# Nanobody swaps against a nematode LTD domain-containing protein

The target was a nematode protein containing a lamin tail domain (LTD), and its sequence here may represent only one domain. The site was a surface made mostly of loops, with both nonpolar and charged side chains.

Target sequence: MNLKTMRVVKGETSSRQSYQRSAKGNVSILEASPEGKYIVIENTHRSKEENIGEWKLKRRIDGKRDIVYTLPHNFVLRPMARLKIWARNQGGLHAPPDQLVYDGEESFGVGSNVHTILYNKEGEERAACIQRSSQTAA

Starting nanobody (VHH): QLQLVESGGGLVQAGGSLRLSCTASGSVAYMGWFRQGPGKEREFVAVIQIEVPVTYYVDSVKGRFTISRDNAKNTLYLQMNSLKSEDTAVYYCAARGEYAGGYDYWGKGTRVTVSS

Modelled complex:
């Protein structure tokens, strides 16, 4: 059986950053703001909902600094739905189920080599967005 | 045109209880409560998903407030227990459709004042 469980998307931003996104199943990281303002998670299945409650979103900046966000208990991501998770004070509104505000920090971090990874409750990687800058920021 | 009508606001002593109601004139996918305290921005309080009874609460009200719905009466409730002066606000009923990107329908609000 050739069940394909991983998708990989590559691209480039106008700020000379390259990225690679991957997912194992229906929940993916659609976007991770390179400025660290927000992260967007999507359920790509057209009919199945996904309970992503207590999943963890880990952002590792240049191999040195980790920022970890834990999703609320029993958070259900409806078919085709998108969830935007804002850093604190970045202009987001905390309004489930569409938007959440991470109250821990004012940024998800900025760097030259940034890994954003989504883990399920069991600690298994379910999605990733890897971002690399071809130039030094600043 | 969906209409949301709140009721149940009033003056209550700290430690007391109050139940807010909101009647919707039609079908929605999510109904919930926001509040705006004196000199503050409007903030999320609680929401319930109608077809799959999933609830979300702001941390400051967990364990004290309970959101529920009577489907036969198309009515949303917010049971508020152990009230604090910080809970003083105008409480707004809000609703959205299944595929909306946010809350598009709002009531006029009902005032809750918690006296010490």
């Amino acid at each position: 059986m050739n069940l394909k469980t991983m998708r990989v998307v590559k691209g480039e931003t106008s700020s000379r950053q390259s990225y690679q996104r991957s997912a194992k199943g229906n929940v993916s990281i659609l976007e991770a703001s390179p400025e660290g303002k927000y992260i967007v998670i999507e359920n790509t299945h057209r009919s199945k909902e996904e309970n992503i409650g207590e999943w963890k979103l880990k952002r590792r900046i240049d191999g040195k600094r980790d920022i970890v966000y834990t999703l609320p208990h029993n958070f259900v991501l409806r078919p085709m739905a998108r969830l935007k998770i804002w850093a604190r004070n970045q202009g987001g509104l905390h309004a489930p189920p569409d938007q959440l505000v991470y109250d821990g920090e004012e940024s998800f971090g900025v760097g030259s080599n940034v890994h954003t990874i989504l883990y399920n409750k069991e600690g298994e990687e379910r999605a990733a967005c890897i971002q690399r800058s071809s130039q030094t920021a600043a | 045109q969906l209409q949301l009508v709140e009721s149940g606001g009033g003056l209550v002593q700290a430690g007391g209880s109050l139940r807010l109601s909101c009647t919707a004139s039609g079908s929605v996918a999510y109904m919930g409560w926001f509040r705006q305290g004196p000199g503050k921005e409007r903030e999320f309080v609680a929401v319930i998903q109608i077809e799959v009874p999933v609830t979300y609460y702001v941390d400051s009200v967990k364990g004290r407030f309970t959101i529920s719905r009577d489907n036969a009466k198309n009515t949303l409730y917010l049971q508020m227990n152990s009230l604090k002066s910080e809970d003083t606000a105008v409480y707004y009923c809000a609703a959205r459709g299944e595929y909306a990107g946010g809350y598009d329908y709002w009531g006029k609000g009902t005032r809750v004042t918690v006296s010490s």

All structures and outcomes below were computed, and none was measured. Residues are numbered sequentially along each chain, not by an antibody scheme.

In the starting model, binder Y30, F44, V54, Y56 and Y103 met a patch formed by target F75, V76, P96 and P97. Binder R96 formed a salt bridge with target D98, as did binder E98 with target R78. Each mutant was made from, and compared with, the best design so far, called the parent.

## Y99V

Binder Y99, which had no steady contact with the target, was swapped for valine. The mutant was a poorer predicted binder and was set aside. It could not be placed reliably on the target, and the tyrosine's contacts did not explain the loss.

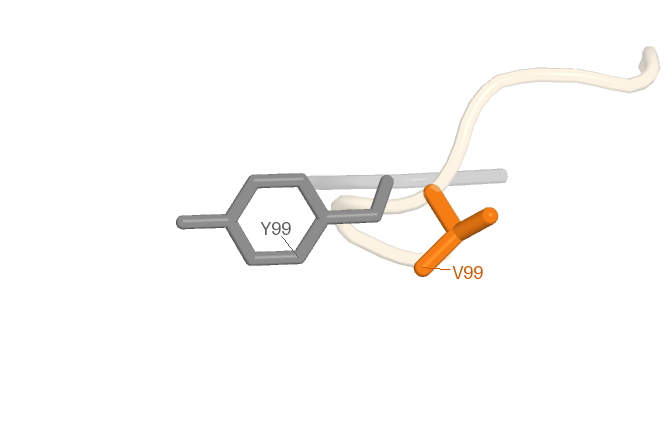
Y99V, with the old side chain in gray and the new in orange; target residues, blue in close-ups, are too distant to be drawn here. Here and below, any dashes link polar atoms that lie close in one sampled model; the text counts only contacts that most of the models share.

## G102N

Asparagine replaced binder G102, which only grazed target D98. This swap was predicted to be highly damaging and was dropped. No dependable binding geometry emerged, perhaps because the loop needed glycine's flexibility or small size.

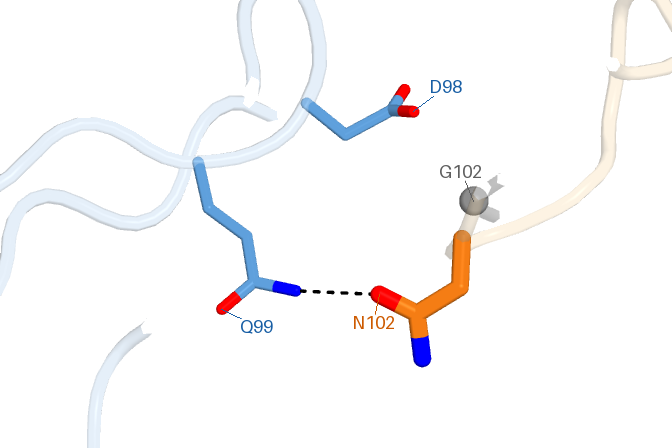
G102N with target D98 and Q99.

## Y56V

Binder Y56 rested against target F75 and P96 and hydrogen-bonded to the backbone of target V76. Swapping it for valine was predicted to destabilize the complex severely, so tyrosine stayed. The mutant's placement was uncertain. Valine has no hydroxyl and was probably too short to cover the same surface.

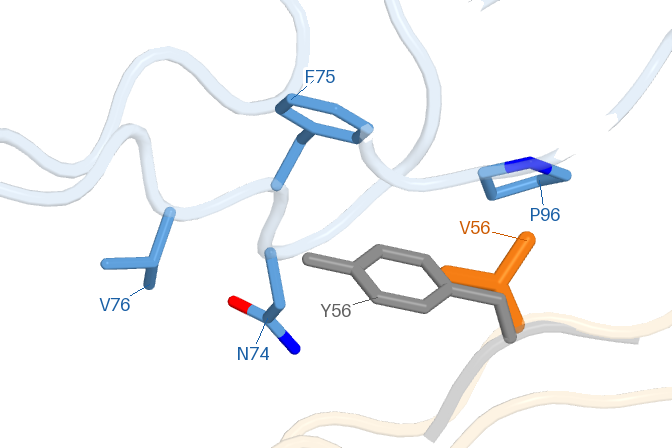
Y56V with target N74, F75, V76 and P96.

## Y56W

The same tyrosine, lying against target F75 and P96, was next swapped for tryptophan. The result was a much poorer predicted binder, and the parent was kept. With no reliable model of the new contacts, one inference was that aromatic character alone was insufficient: the larger indole cannot put a hydrogen-bonding group where tyrosine does.

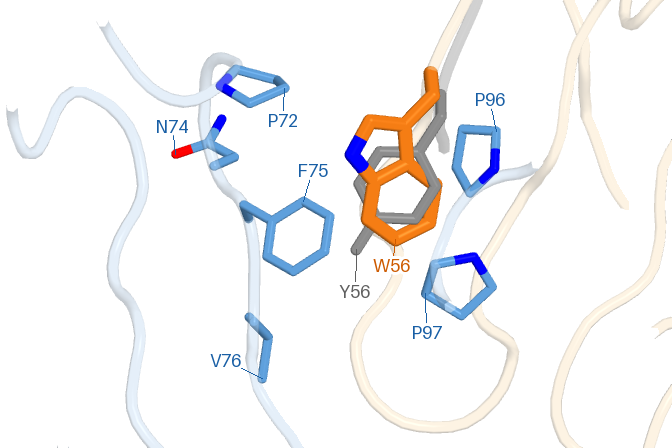
Y56W with target residues including F75, V76, P96 and P97.

## Y56L

Leucine was then tried in place of binder Y56, the partner of target F75, V76 and P96. It was predicted to be damaging and was not retained. The binding arrangement was unresolved. Leucine preserved nonpolar bulk but presumably could not replace the flat ring and its hydroxyl.

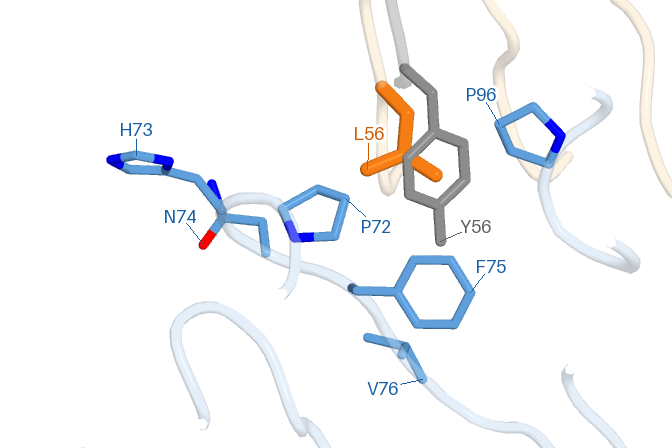
Y56L with target residues including N74, F75, V76 and P96.

## Y103D

Binder Y103, which hydrogen-bonded to the backbone of target P96, became aspartate. This mutant was a poorer predicted binder and was discarded. Its contacts could not be assigned with confidence, but a short carboxylate would be unlikely to replace a hydrogen-bond donor at a backbone carbonyl.

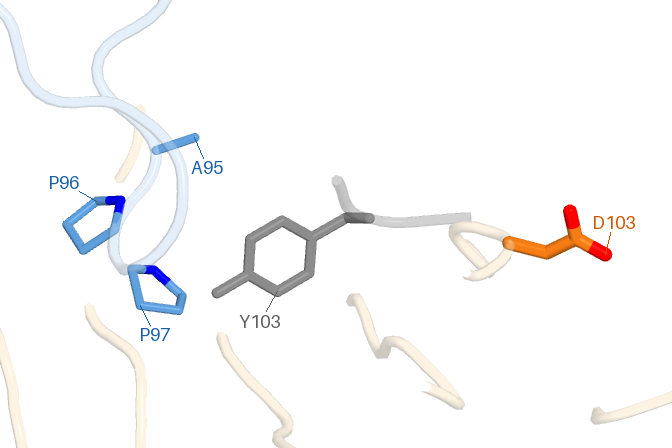
Y103D, overlaid on the parent's pose, with target A95, P96 and P97.

## Y103K

Lysine replaced the same tyrosine beside the backbone of target P96. The swap was predicted to destabilize the complex greatly, leaving the parent unchanged. No well-defined pose was obtained. Although lysine can donate hydrogen bonds, its flexible, charged chain probably suited this proline-rich surface poorly.

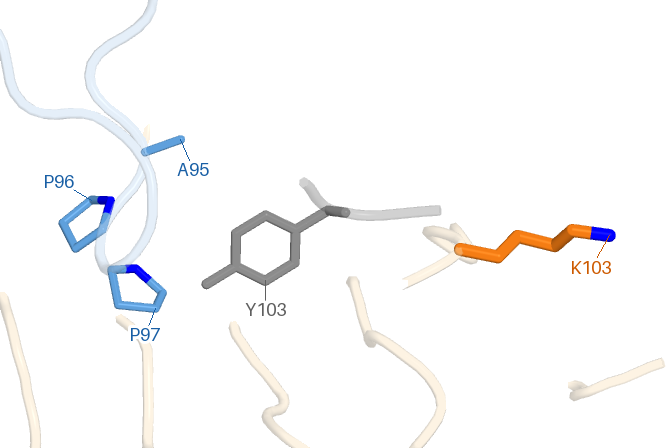
Y103K, overlaid on the parent's pose, with target A95, P96 and P97.

## Q49D

Binder Q49, in marginal contact with target R78, was swapped for aspartate. The mutant was a better predicted binder and became the parent. D49 formed a salt bridge with target R78, while binder Y30 gained packing against that arginine and binder F34 against target A95. Replacing a neutral amide with a complementary charge probably anchored the arginine and helped the surrounding surfaces meet.

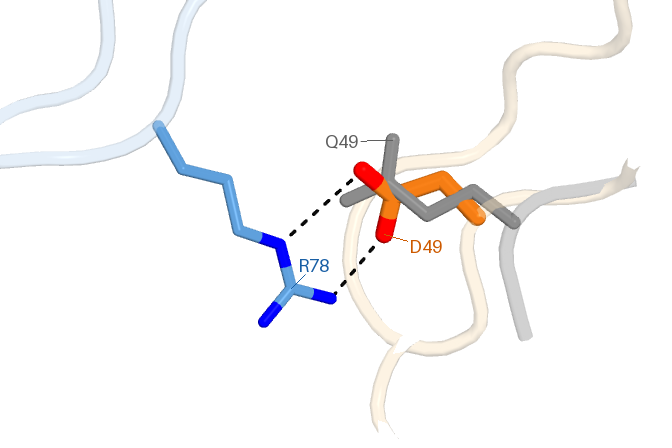
Q49D with target R78.

## Y56L on the Q49D parent

In the new parent, binder Y56 still contacted target F75, P96 and the V76 backbone. Swapping it for leucine here was predicted to be severely damaging, and tyrosine was retained. The mutant again lacked a trustworthy placement, suggesting that the added salt bridge could not compensate for the missing tyrosine.

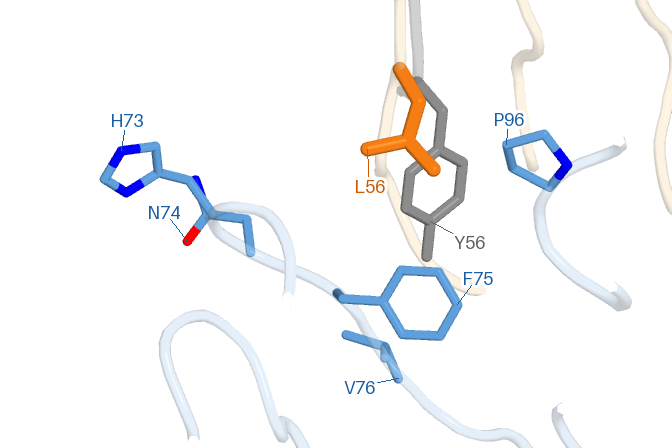
Y56L with target H73, N74, F75, V76 and P96.

## R96M

Methionine replaced binder R96, which lay against target P97 and D98 and formed a salt bridge with the latter. This swap was predicted to stabilize the complex substantially and was carried forward with Q49D. M96 kept the packing against both residues without the charge pairing. It may have filled the space while avoiding the cost of stripping water from arginine, a cost that salt bridges do not always repay.

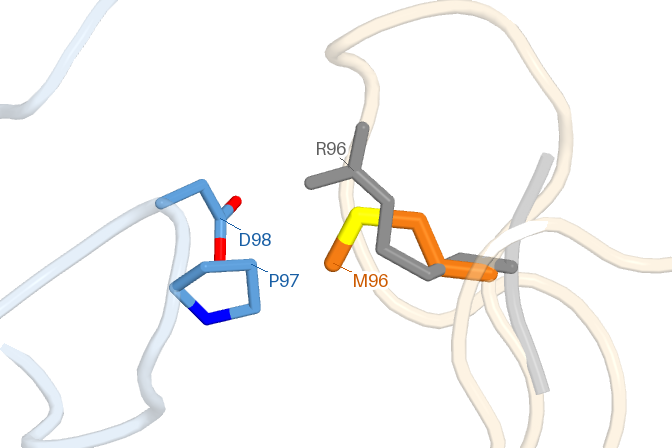
R96M with target P97 and D98.

## M96L

Binder M96, in contact with target P97 and D98, was changed to leucine. A poorer predicted binder resulted, so methionine remained. Leucine touched the same residues, and the backbone of binder G102 gained a hydrogen bond to target D98. However, target R78 lost its hydrogen bonds to binder Y30 and the binder A29 backbone. The branched side chain may have shifted how the nanobody sat.

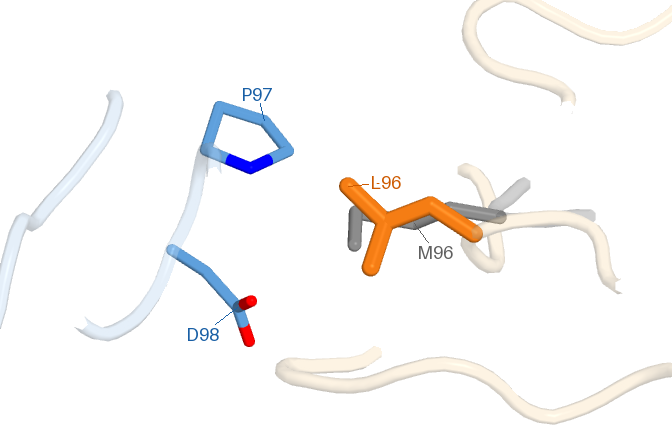
M96L with target P97 and D98.

## Y103W

By this stage, binder Y103 leaned on target A95 as well as hydrogen-bonding to the target P96 backbone. Its swap for tryptophan was predicted to be very damaging and was rejected. The indole lay against target P96 and P97, but the hydrogen bond and the A95 contact disappeared. As with aspartate and lysine, the likely shortfall was the loss of tyrosine's particular shape and hydroxyl position.

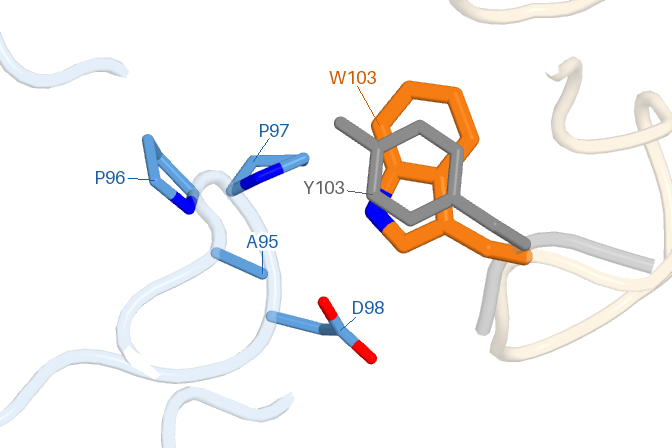
Y103W with target A95, P96, P97 and D98.

## M96V

Valine took the place of binder M96, which spanned target P97 and D98. The mutant was a far poorer predicted binder and was not pursued. V96 lost contact with P97 and only brushed D98. Together with the leucine result, this suggested a need for a long, unbranched side chain.

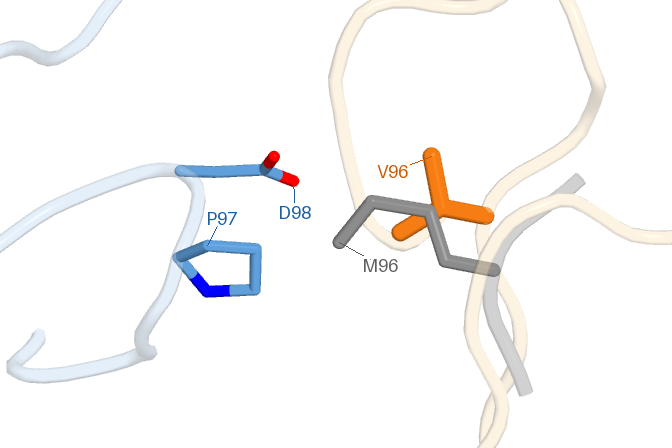
M96V with target P97 and D98.

## V52L

Binder V52, which scarcely reached target E49, was swapped for leucine. The change was predicted to be advantageous and joined Q49D and R96M in the parent. L52 packed against target E49, although binder Y30 lost its hydrogen bond to target R78 and binder E51 lost its packing there. Leucine's extra reach, possibly onto the glutamate's nonpolar stem, appeared to outweigh those losses.

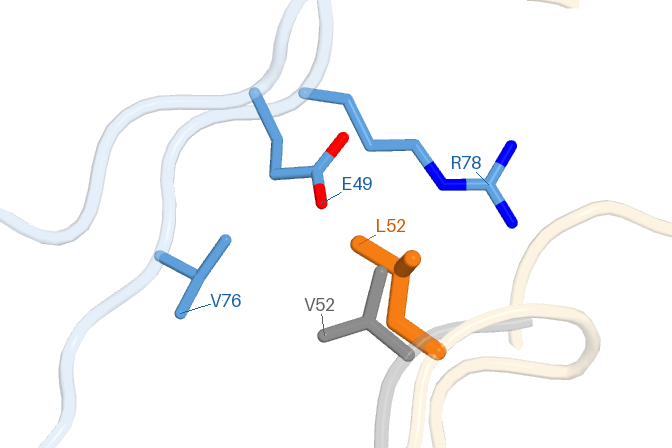
V52L with target E49, V76 and R78.

## Y99V on the Q49D, V52L, R96M parent

Binder Y99 now made glancing contact with target R78 and P79. Swapping it for valine was predicted to be tolerated, with essentially no change, and the parent was kept. V99 had no persistent target contact. The same swap had been unfavorable in the starting design, so its effect seemed to depend on the rest of the interface.

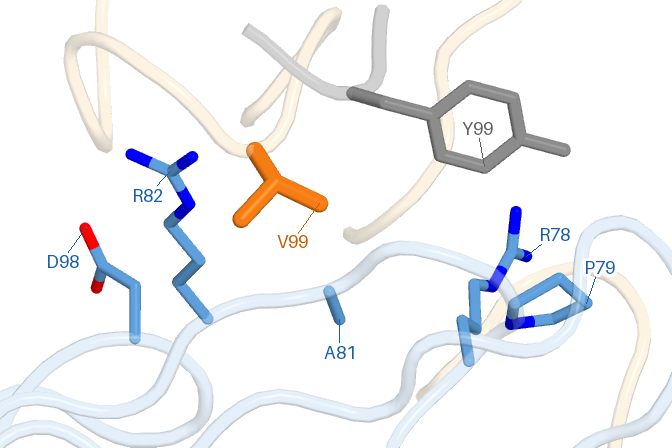
Y99V with target R78, P79, A81, R82 and D98.

## A100R

Arginine replaced binder A100, which had no consistent partner on the target. The mutant was neither a clearly better nor a clearly poorer predicted binder, and alanine stayed. R100 also found no steady partner, although binder Y56 gained contact with target P97. The added charge probably remained in solvent.

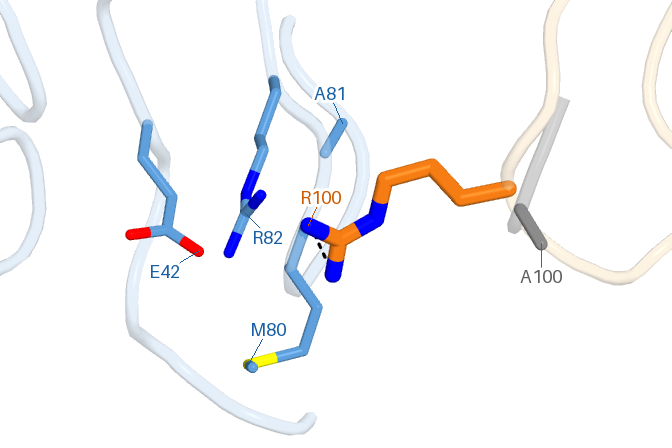
A100R with target E42, M80, A81 and R82.

## D49E

Binder D49, salt-bridged to target R78, was lengthened to glutamate. The swap was predicted to destabilize the complex markedly and was not adopted. The new glutamate kept the bridge and packed against R78, and binder E98 also paired with that arginine. However, the binder A29 backbone lost its hydrogen bond to R78, and binder L52 lost its packing against target E49. The extra methylene may have preserved the charge pair at the expense of the surrounding fit.

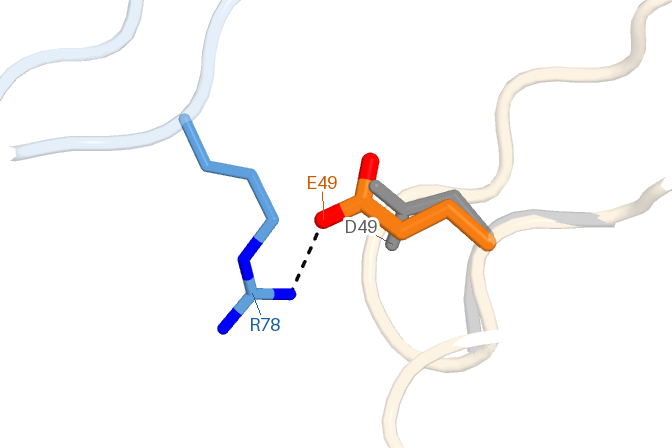
D49E with target R78.

## Q49D, V52L and R96M together

The best design overall carried Q49D, V52L and R96M. It was a far better predicted binder than the starting nanobody, and its interface was modelled with confidence.

Final nanobody: QLQLVESGGGLVQAGGSLRLSCTASGSVAYMGWFRQGPGKEREFVAVIDIELPVTYYVDSVKGRFTISRDNAKNTLYLQMNSLKSEDTAVYYCAAMGEYAGGYDYWGKGTRVTVSS

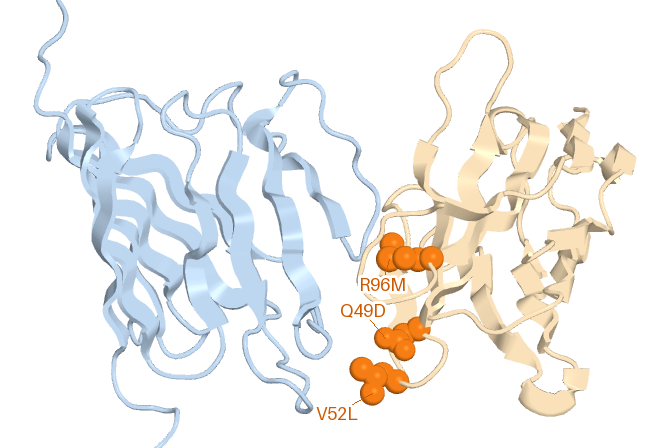
The final complex, with the target in pale blue, the binder in pale orange and the side chains changed by Q49D, V52L and R96M as orange spheres.

## What the target wants from a binder

The predictions favored tyrosine at binder positions 56 and 103, where each combined packing with a hydrogen bond to the target backbone. Every replacement tried, whether smaller, larger or charged, was predicted to be damaging. Binder Y30, F34 and F44 added aromatic contacts along target H94 to P97, and binder V54 covered target V76, although these positions were not varied.

Around the target's charged residues, the predictions favored a short acid at binder position 49 facing target R78, a long, unbranched, uncharged methionine at 96 against target P97 and D98, and leucine over valine at 52 beside target E49. Glycine was preferred to asparagine at binder position 102, while the swaps at 99 and 100 offered no gain.

The models argued against replacing either key tyrosine, lengthening the acid at 49, or placing a branched aliphatic side chain at 96. They also cautioned against adding salt bridges for their own sake, since charge pairing appeared to help only where the neighboring contacts still fitted.